# Reviewing a nanobody interface on a halobacterial RidA family protein

The site on this RidA family protein from Halobacteria is crowded with carboxylates. Glutamates and aspartates line a helix and its neighbouring loop, mixed with a few basic and nonpolar side chains. Charged groups are well solvated in water, so a binder must compensate for whatever hydration it takes away.

Target sequence: MSERITVSSGSTFEEQFGYSRAVRKGNVVKVSGTAALRDGEVVAPGDPYEQTKYILEVIEDALHEADASIDDVVQSRVYVTDFSDWEEIGRAHREVFGDVKPANTMVEISGLPKEELLLEIEVEAVVA

Starting nanobody (VHH) sequence: QVQLQESGGGLVQAGDSLRLSCAASGRTSSLRVMGWFRQAPGKEREFVAGISLNLGLTHYADFVKGRFTISRDNVKNTVYLQMNSLKPEDTAVYYCAAALRPARYYVEEDYDYWGQGTQVTVSS

This is the structural model for those sequences.
Amino acid sequence: MSERITVSSGSTFEEQFGYSRAVRKGNVVKVSGTAALRDGEVVAPGDPYEQTKYILEVIEDALHEADASIDDVVQSRVYVTDFSDWEEIGRAHREVFGDVKPANTMVEISGLPKEELLLEIEVEAVVA
Amino acid sequence: QVQLQESGGGLVQAGDSLRLSCAASGRTSSLRVMGWFRQAPGKEREFVAGISLNLGLTHYADFVKGRFTISRDNVKNTVYLQMNSLKPEDTAVYYCAAALRPARYYVEEDYDYWGQGTQVTVSS
């Protein structure tokens, strides 16, 4: 008996590189790094607050498909291309996670696949 | 297989308030986002406000500037648009829309279901 749920975003990259939007195994859920892309186009270019809100909506949707919720999140990892965006990213993060307060990492990275992507977030959830 | 029904429109004077409602029925558990658009005569339809149904995150067009508030009632599967300090330029047919996926709130093509609209007329 293996409780494994995979969530697909429909991206051709999932097939090409062998990954899923999210995976649940037992009571643990991992959501892949998520950026503000919809159908290959960047959402809210130049706006880290709006990109973060969109990202978290996609993450919530993936958690829901894995029978988990935002309340189950124990870790959020935020990868930013410009650390000066931290206040706007933090504002959106607090709007979603203000009561949940997961463990958090934010680090600056050299880049993402498209120049207008300002950040990427991955999460881990543990369902009771 | 989701139906959206707007209500609450009407004729009011500048400075008045109105509250629009959009009731969703059918397979509403699959919905992720609901929002409001409007279309004035001779103009393109434009985004007004949106809300993520599970997270409650809200989004507003710039012209709203604090005058309108979107909210939701998860028990009734209804979203509301409270419109305060109405101006004649707010005159339009207001449409409710809903999406099965996270949406770029201002992009009409991201919405899967649309209501028939409710007229709001603001006289000077």
């Amino acid at each position: 008996m293996s409780e494994r749920i995979t969530v697909s975003s429909g991206s051709t990259f999932e097939e090409q590189f062998g990954y899923s939007r999210a995976v649940r195994k037992g009571n643990v859920v991992k959501v892949s790094g998520t950026a503000a892309l919809r159908d290959g186009e960047v959402v809210a270019p130049g706006d880290p607050y709006e990109q973060t809100k969109y990202i978290l909506e996609v993450i919530e949707d993936a958690l829901h498909e894995a029978d988990a919720s935002i309340d189950d999140v124990v870790q959020s990892r935020v990868y930013v291309t410009d650390f000066s965006d931290w206040e706007e990213i933090g504002r959106a993060h607090r709007e979603v996670f203000g009561d949940v307060k997961p463990a958090n990492t934010m680090v600056e990275i050299s880049g993402l696949p498209k120049e207008e992507l300002l950040l990427e977030i991955e999460v881990e959830a543990v369902v009771a | 297989q989701v139906q959206l029904q707007e209500s609450g429109g009407g004729l009011v004077q500048a400075g008045d308030s109105l509250r629009l409602s959009c009731a969703a029925s059918g397979r509403t558990s699959s919905l992720r986002v609901m929002g409001w658009f409007r279309q004035a005569p001779g103009k393109e339809r434009e985004f007004v406000a949106g809300i993520s149904l599970n997270l409650g995150l809200t989004h507003y067009a710039d012209f709203v500037k604090g005058r309108f508030t979107i909210s939701r009632d998860n028990v009734k599967n209804t979203v509301y648009l409270q419109m305060n300090s109405l101006k004649p330029e707010d005159t339009a047919v207001y449409y409710c829309a809903a999406a099965l996926r996270p949406a770029r709130y201002y992009v009409e093509e991201d919405y899967d279901y649309w209501g028939q609209g409710t007229q709001v007329t603001v006289s000077s």

Residues are numbered sequentially along each chain, not by an antibody scheme. All structures and outcomes here come from computation, not from laboratory measurement. Each step applies substitutions to the template, meaning the best design so far, and is judged against it. Substitutions are always in the nanobody.

## Step 1

Leu55→Asp in CDR2 with Ala103→Phe in CDR3 is expected to give a much weaker binder. In the template, Leu55 rests against target Leu56, Glu57, Glu60, Ile70 and Val96, while Ala103 only grazes the target. The variant has no reliable pose. Aspartate probably suits neither the nonpolar residues nor the glutamates beside them, although the bulky phenylalanine may also contribute.

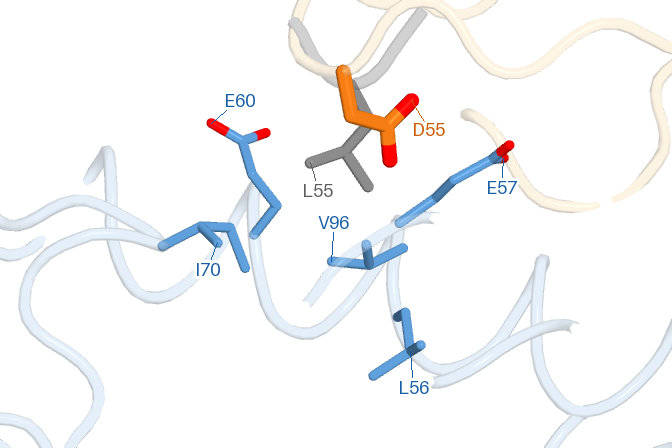
Leu55→Asp overlaid on the template's pose, with the old side chain gray, the new one orange, and target Leu56, Glu57, Glu60, Ile70 and Val96 blue. Each close-up shows one of several predicted models, with close polar atoms joined by dashes; the text counts only contacts that most of the models share.

## Step 2

With Arg104→Asp and Asp110→Trp, both in CDR3, the design is expected to be a far weaker binder. The template's Arg104 forms a salt bridge with target Glu41, and its Asp110 pairs with target Arg38. The variant cannot be placed with confidence, plausibly because reversing one charge and removing the other spoils the match to this target loop.

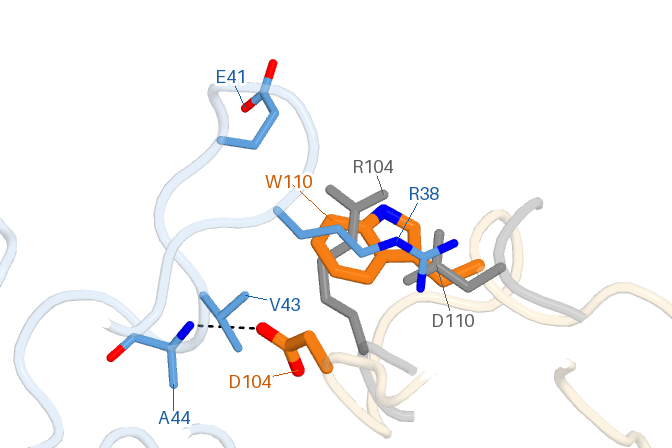
Arg104→Asp and Asp110→Trp, with target Arg38, Glu41, Val43 and Ala44.

## Step 3

Combining Leu57→Phe in CDR2 with Arg101→Gln and Asp110→Pro in CDR3 is expected to make a much weaker binder. Phenylalanine keeps leucine's contacts with target Lys53, Glu57 and Val96. Glutamine, however, loses the salt bridge to target Asp39, and proline the one to target Arg38.

Binder Glu109 picks up Arg38, but binder Thr58 loses its backbone hydrogen bond to target Lys53. Lost charge pairing and a disturbed CDR2 could both be responsible.

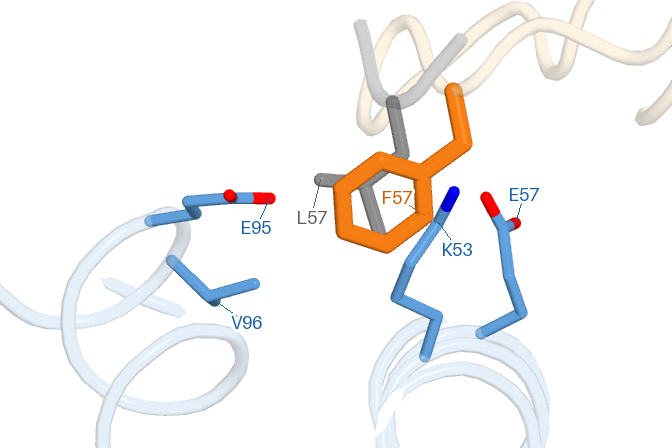
Leu57→Phe, with target Lys53, Glu57, Glu95 and Val96.

## Step 4

Arg32→Lys in CDR1 accompanies Leu55→Ser, and a far weaker binder is expected. The template's Arg32 forms a salt bridge with target Asp61. Lysine keeps the charge with less reach, whereas serine gives up most of leucine's nonpolar surface. That loss seems the likelier problem, but there is no dependable pose to inspect.

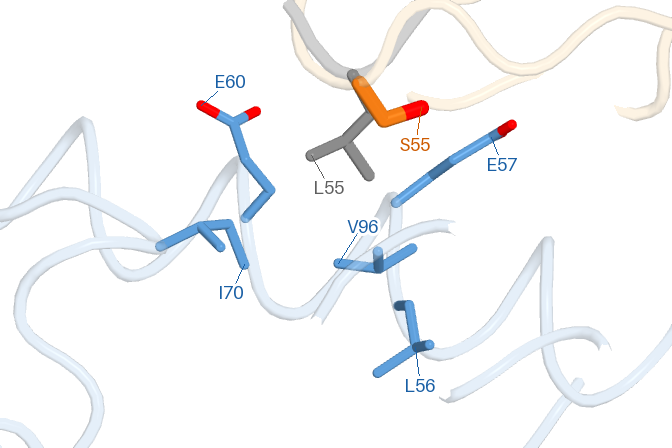
Leu55→Ser overlaid on the template's pose, with target Leu56, Glu57, Glu60, Ile70 and Val96.

## Step 5

The CDR3 variant carrying Pro102→Asp, Ala103→Ser and Tyr105→Pro is expected to be a weaker binder. Pro102 lies against target Tyr54, Glu57, Val58 and Asp61. Aspartate preserves the backbone hydrogen bond to target Arg38 but loses that packing and brings a negative charge near Asp61.

Replacing Tyr105 also removes a hydrogen bond to target Glu57, while position 103 stays marginal. The cost probably comes from positions 102 and 105.

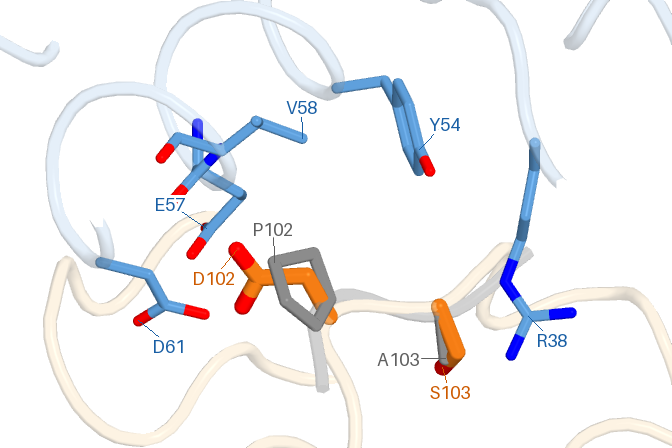
Pro102→Asp and Ala103→Ser, with target Arg38, Tyr54, Glu57, Val58 and Asp61.

## Step 6

After Leu55→Trp and Leu57→Asp, the nanobody is expected to be a much weaker binder. Both template leucines touch target Val96, and without them no convincing pose emerges. Tryptophan may be too large for the space, and aspartate would put a carboxylate near target Glu57.

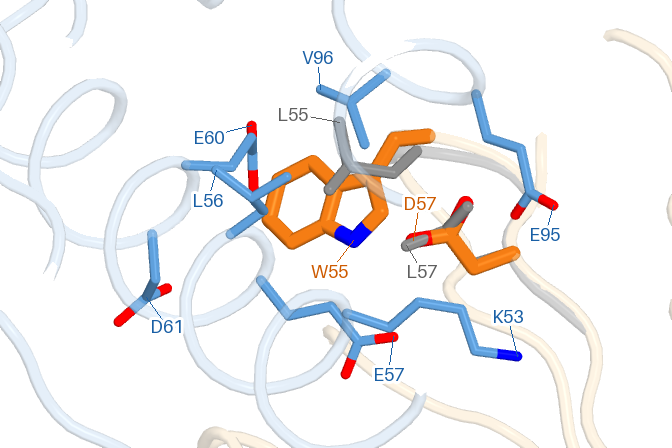
Leu55→Trp and Leu57→Asp overlaid on the template's pose, with target Lys53, Leu56, Glu57, Glu60, Asp61, Glu95 and Val96.

## Step 7

Tyr105→Gly together with Asp110→Lys is expected to produce a far weaker binder. Glycine deletes the side chain that hydrogen-bonds to target Glu57, and lysine replaces the acidic partner of target Arg38 with a like charge. Either could explain the result, though the variant's position on the target is uncertain.

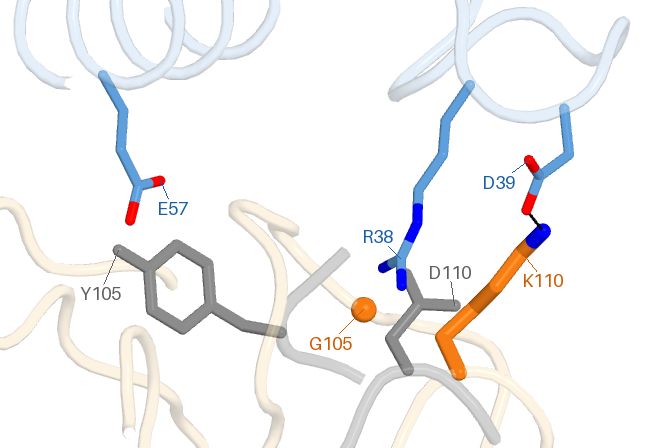
Asp110→Lys and Tyr105→Gly, with target Arg38, Asp39 and Glu57.

## Step 8

For Arg32→Gly with Leu55→Met, the expectation is a much weaker binder. Glycine cannot maintain the salt bridge to target Asp61. Methionine remains nonpolar, but its flexible, unbranched chain may fit less well around target Leu56, Ile70 and Val96. No trustworthy pose is available, and the effects cannot be separated.

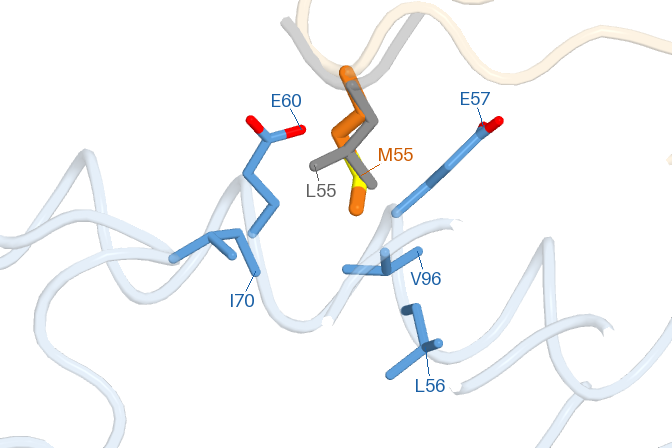
Leu55→Met, with target Leu56, Glu57, Glu60, Ile70 and Val96.

## Step 9

Asn54→Asp and Thr58→Ala, both in CDR2, are expected to yield a weaker binder. Asparagine hydrogen-bonds to target Glu60. Aspartate still touches that glutamate but loses the bond and sets negative charges side by side. Alanine retains the backbone hydrogen bond to target Lys53, so repulsion at position 54 is the more likely cause.

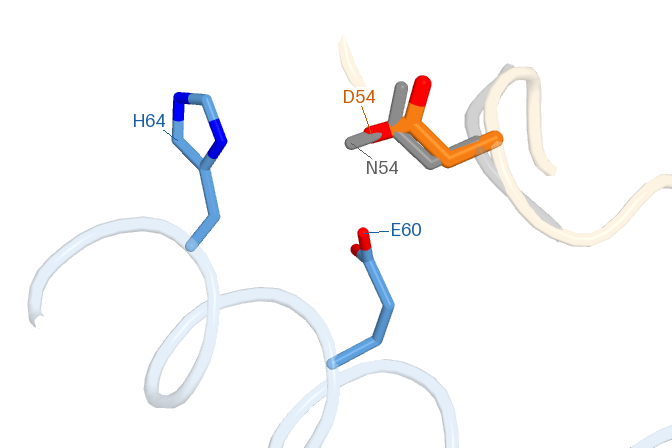
Asn54→Asp, with target Glu60 and His64.

## Step 10

With Asn54→Arg and Arg101→Lys, the design is expected to be a stronger binder. The new arginine forms salt bridges with target Glu60 and Asp61 and reaches target His64. Lysine loses the bridge to target Asp39 and only brushes Arg38. Nearby, binder Ser52 gains a hydrogen bond to target Glu57.

Read alongside step 9, this suggests that a positive charge at position 54 suits the acidic helix, although neither step isolates it. Both substitutions enter the template.

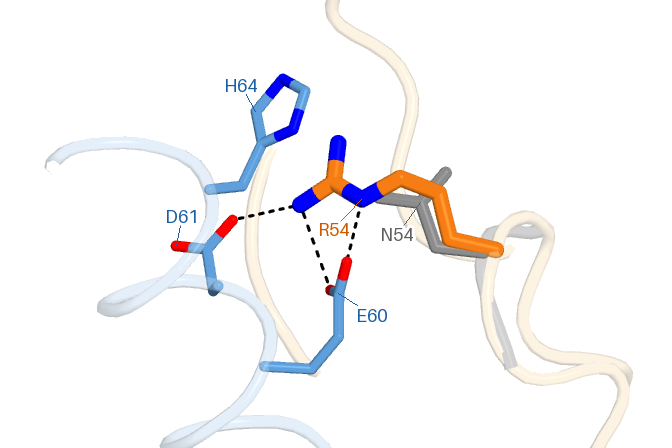
Asn54→Arg, with target Glu60, Asp61 and His64.

## Step 11

Leu55→Ile paired with Ala103→Pro is expected to give a weaker binder than the new template. Isoleucine still meets target Glu57 and Glu60 but no longer reaches Ile70 or Val96, and binder Leu57 loses contact with target Glu57. Proline, like alanine, hardly engages the target. Branching closer to the backbone appears to make isoleucine a poorer fit despite its equal size.

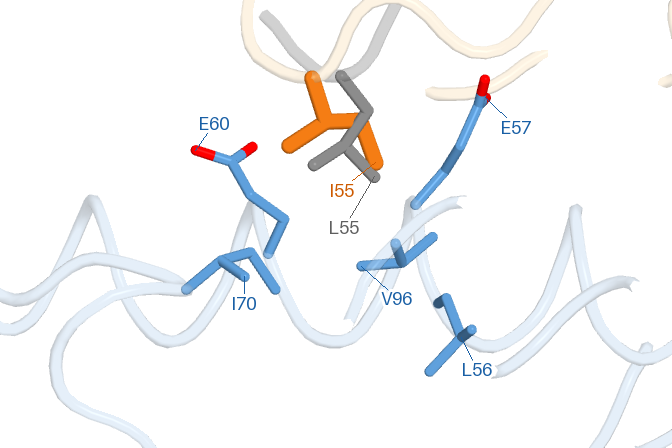
Leu55→Ile, with target Leu56, Glu57, Glu60, Ile70 and Val96.

## Step 12

Ser52→Val and Leu57→Phe alter CDR2, and the result is expected to be a weaker binder. Valine touches target Glu57 but cannot replace serine's hydrogen bond. Phenylalanine keeps target Lys53 and Val96 while losing Glu57, and binder Tyr105 also stops hydrogen-bonding to that glutamate.

Leaving this carboxylate short of polar partners may outweigh a new salt bridge between binder Arg32 and target Glu65.

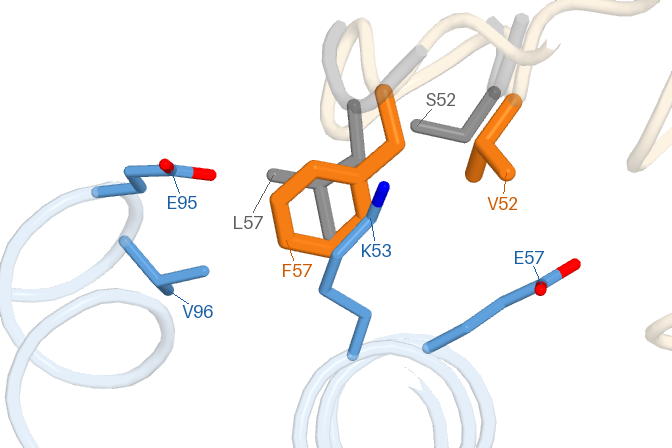
Leu57→Phe and Ser52→Val, with target Lys53, Glu57, Glu95 and Val96.

## Step 13

A design carrying Pro102→Trp and Asp110→Glu is expected to be a far weaker binder. The template's compact proline sits against the target helix around Tyr54 and Val58, where an indole may not fit. Glutamate preserves the charge that pairs with target Arg38, making tryptophan the likelier cause, though the variant has no well-defined pose.

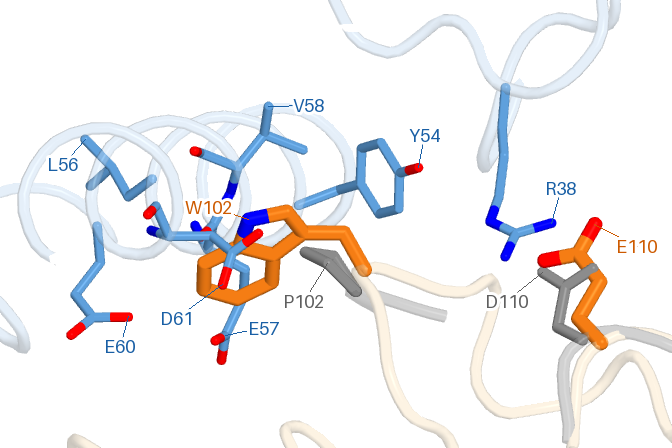
Pro102→Trp and Asp110→Glu overlaid on the template's pose, with target Arg38, Tyr54, Leu56, Glu57, Val58, Glu60 and Asp61.

## Step 14

From Leu55→Arg and Asp110→Pro, a much weaker binder is expected. Arginine could complement the target's glutamates, but here it replaces a leucine that also touches target Ile70 and Val96. Proline removes the charge facing target Arg38. Both changes are plausibly harmful, and the complex cannot be modelled with confidence.

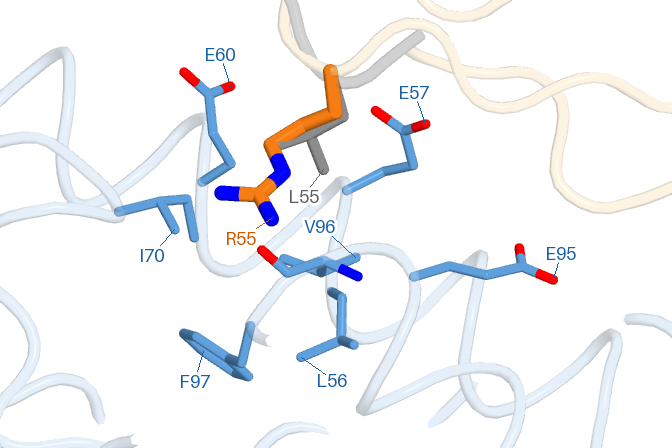
Leu55→Arg overlaid on the template's pose, with target Leu56, Glu57, Glu60, Ile70, Glu95, Val96 and Phe97.

## Step 15

Ser52→Tyr together with Ala103→Pro is expected to make a stronger binder. Where serine only hydrogen-bonds to target Glu57, tyrosine lies against Glu57 and Glu60, bonding to the backbone of the former and also to the latter. Binder His59 gains a hydrogen bond to Glu57, while binder Leu55 loses contact with it.

Proline remains peripheral and also appears in the unfavourable step 11, so tyrosine's combination of ring and hydroxyl probably drives the gain. Both substitutions are carried forward.

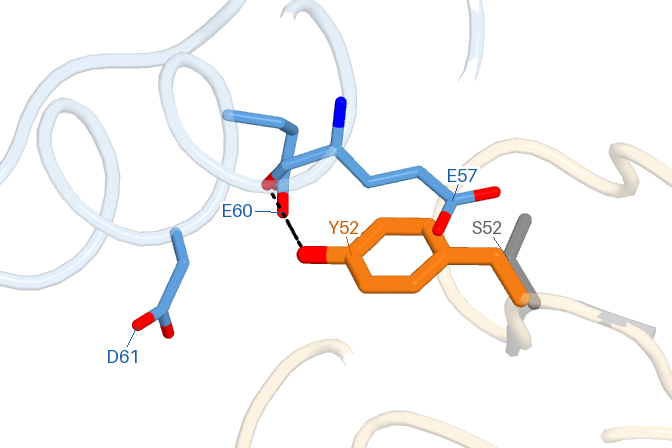
Ser52→Tyr, with target Glu57, Glu60 and Asp61.

## Step 16

Ser30→Glu and Val33→Ala in CDR1 come with Asp110→Glu, and a stronger binder is expected. Neither CDR1 position makes lasting contact with the target, before or after. The longer Glu110 keeps the salt bridge to target Arg38 and no longer lies close to target Asp39, which may ease repulsion.

Contacts also change in CDR2. Binder Leu53 and Arg54 gain backbone hydrogen bonds to target Glu57, while binder Tyr52 loses its hydrogen bonds and its contact with Glu60 but meets target Tyr54. The contacts do not reveal which substitution causes this. All three join the template.

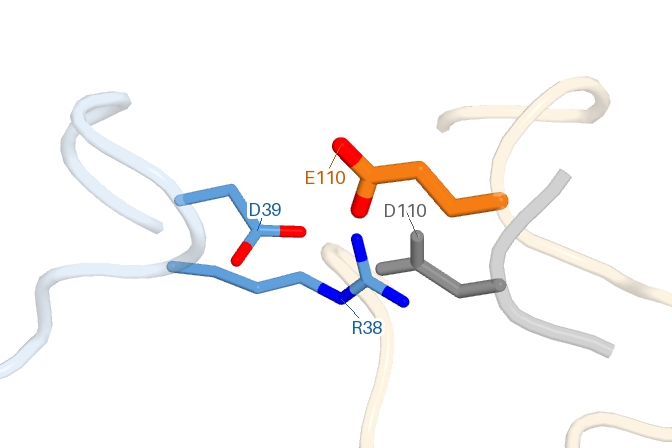
Asp110→Glu, with target Arg38 and Asp39.

## Step 17

With Leu55→Ile and Glu110→Leu, the nanobody is expected to be a much weaker binder. The template's Leu55 touches target Leu56, Glu57, Glu60 and Val96, and its Glu110 pairs with target Arg38. No reliable pose is found. Losing that salt bridge probably compounds the poorer isoleucine fit suggested by step 11.

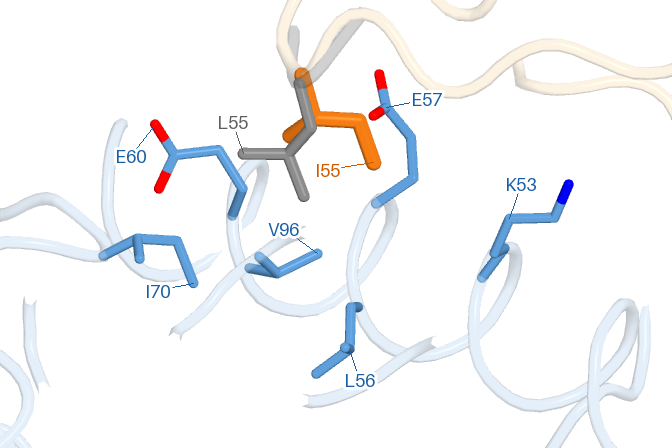
Leu55→Ile overlaid on the template's pose, with target Lys53, Leu56, Glu57, Glu60, Ile70 and Val96.

## Step 18

Tyr52→Asn, Pro103→Ala and Tyr105→Arg are together expected to give a far weaker binder. Asparagine hydrogen-bonds to target Glu57 but loses the ring's contact with target Tyr54, and alanine makes no persistent contact. Arginine abandons target Glu50 for a salt bridge with Asp39, at the price of sitting beside the positive Arg38.

The nanobody shifts, and its Leu53 and Arg54 lose their backbone hydrogen bonds to target Glu57. New salt bridges from binder Arg32 and Arg54 to target Glu60 apparently do not compensate.

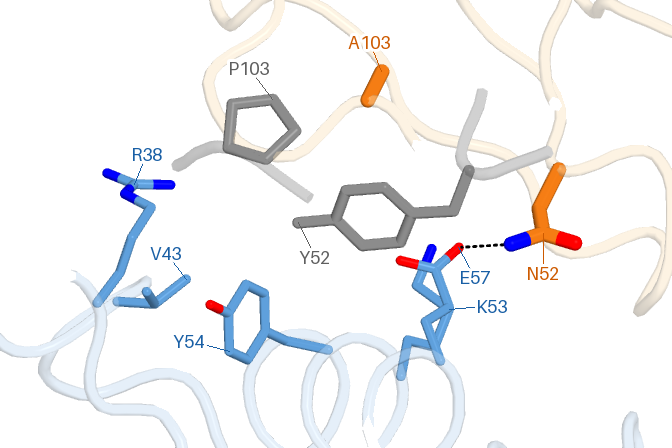
Tyr52→Asn and Pro103→Ala, with target Arg38, Val43, Lys53, Tyr54 and Glu57.

## The resulting design

The best design is the template from step 16, carrying Ser30→Glu, Val33→Ala, Ser52→Tyr, Asn54→Arg, Arg101→Lys, Ala103→Pro and Asp110→Glu. It is expected to be a much stronger binder than the starting nanobody, and its interface is predicted with confidence.

Final sequence: QVQLQESGGGLVQAGDSLRLSCAASGRTSELRAMGWFRQAPGKEREFVAGIYLRLGLTHYADFVKGRFTISRDNVKNTVYLQMNSLKPEDTAVYYCAAALKPPRYYVEEEYDYWGQGTQVTVSS

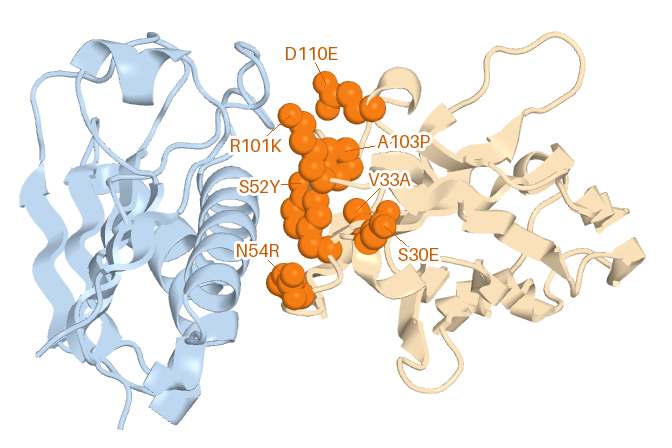
The whole final complex, with the target pale blue, the binder pale orange and side chains that differ from the start as orange spheres.

## What this target wants from a binder

Along the target's acidic helix, the predictions favour positive charge and hydrogen-bond donors. Binder Arg32 and Arg54 pair with target Asp61, the CDR2 backbone bonds to target Glu57 and Lys53, and binder His59 bonds to target Glu50.

They also favour well-matched packing: tyrosine at binder position 52 and a compact proline at 102 against target Tyr54, with leucines at 55 and 57 against target Val96. Every variant replacing Leu55 fares worse, even with isoleucine or methionine.

At the target loop, the preferred charges are mixed. Binder position 110 calls for an acid facing target Arg38, while binder Arg104 pairs with target Glu41 and, in the final model, binder Lys101 with target Asp39.

The predictions argue against acids at binder positions 54, 55, 57, 102 and 104, bulky aromatics at 55, 57 and 102, and removing Tyr105 or the negative charge at 110. Because every step combines substitutions, each of these preferences remains an inference.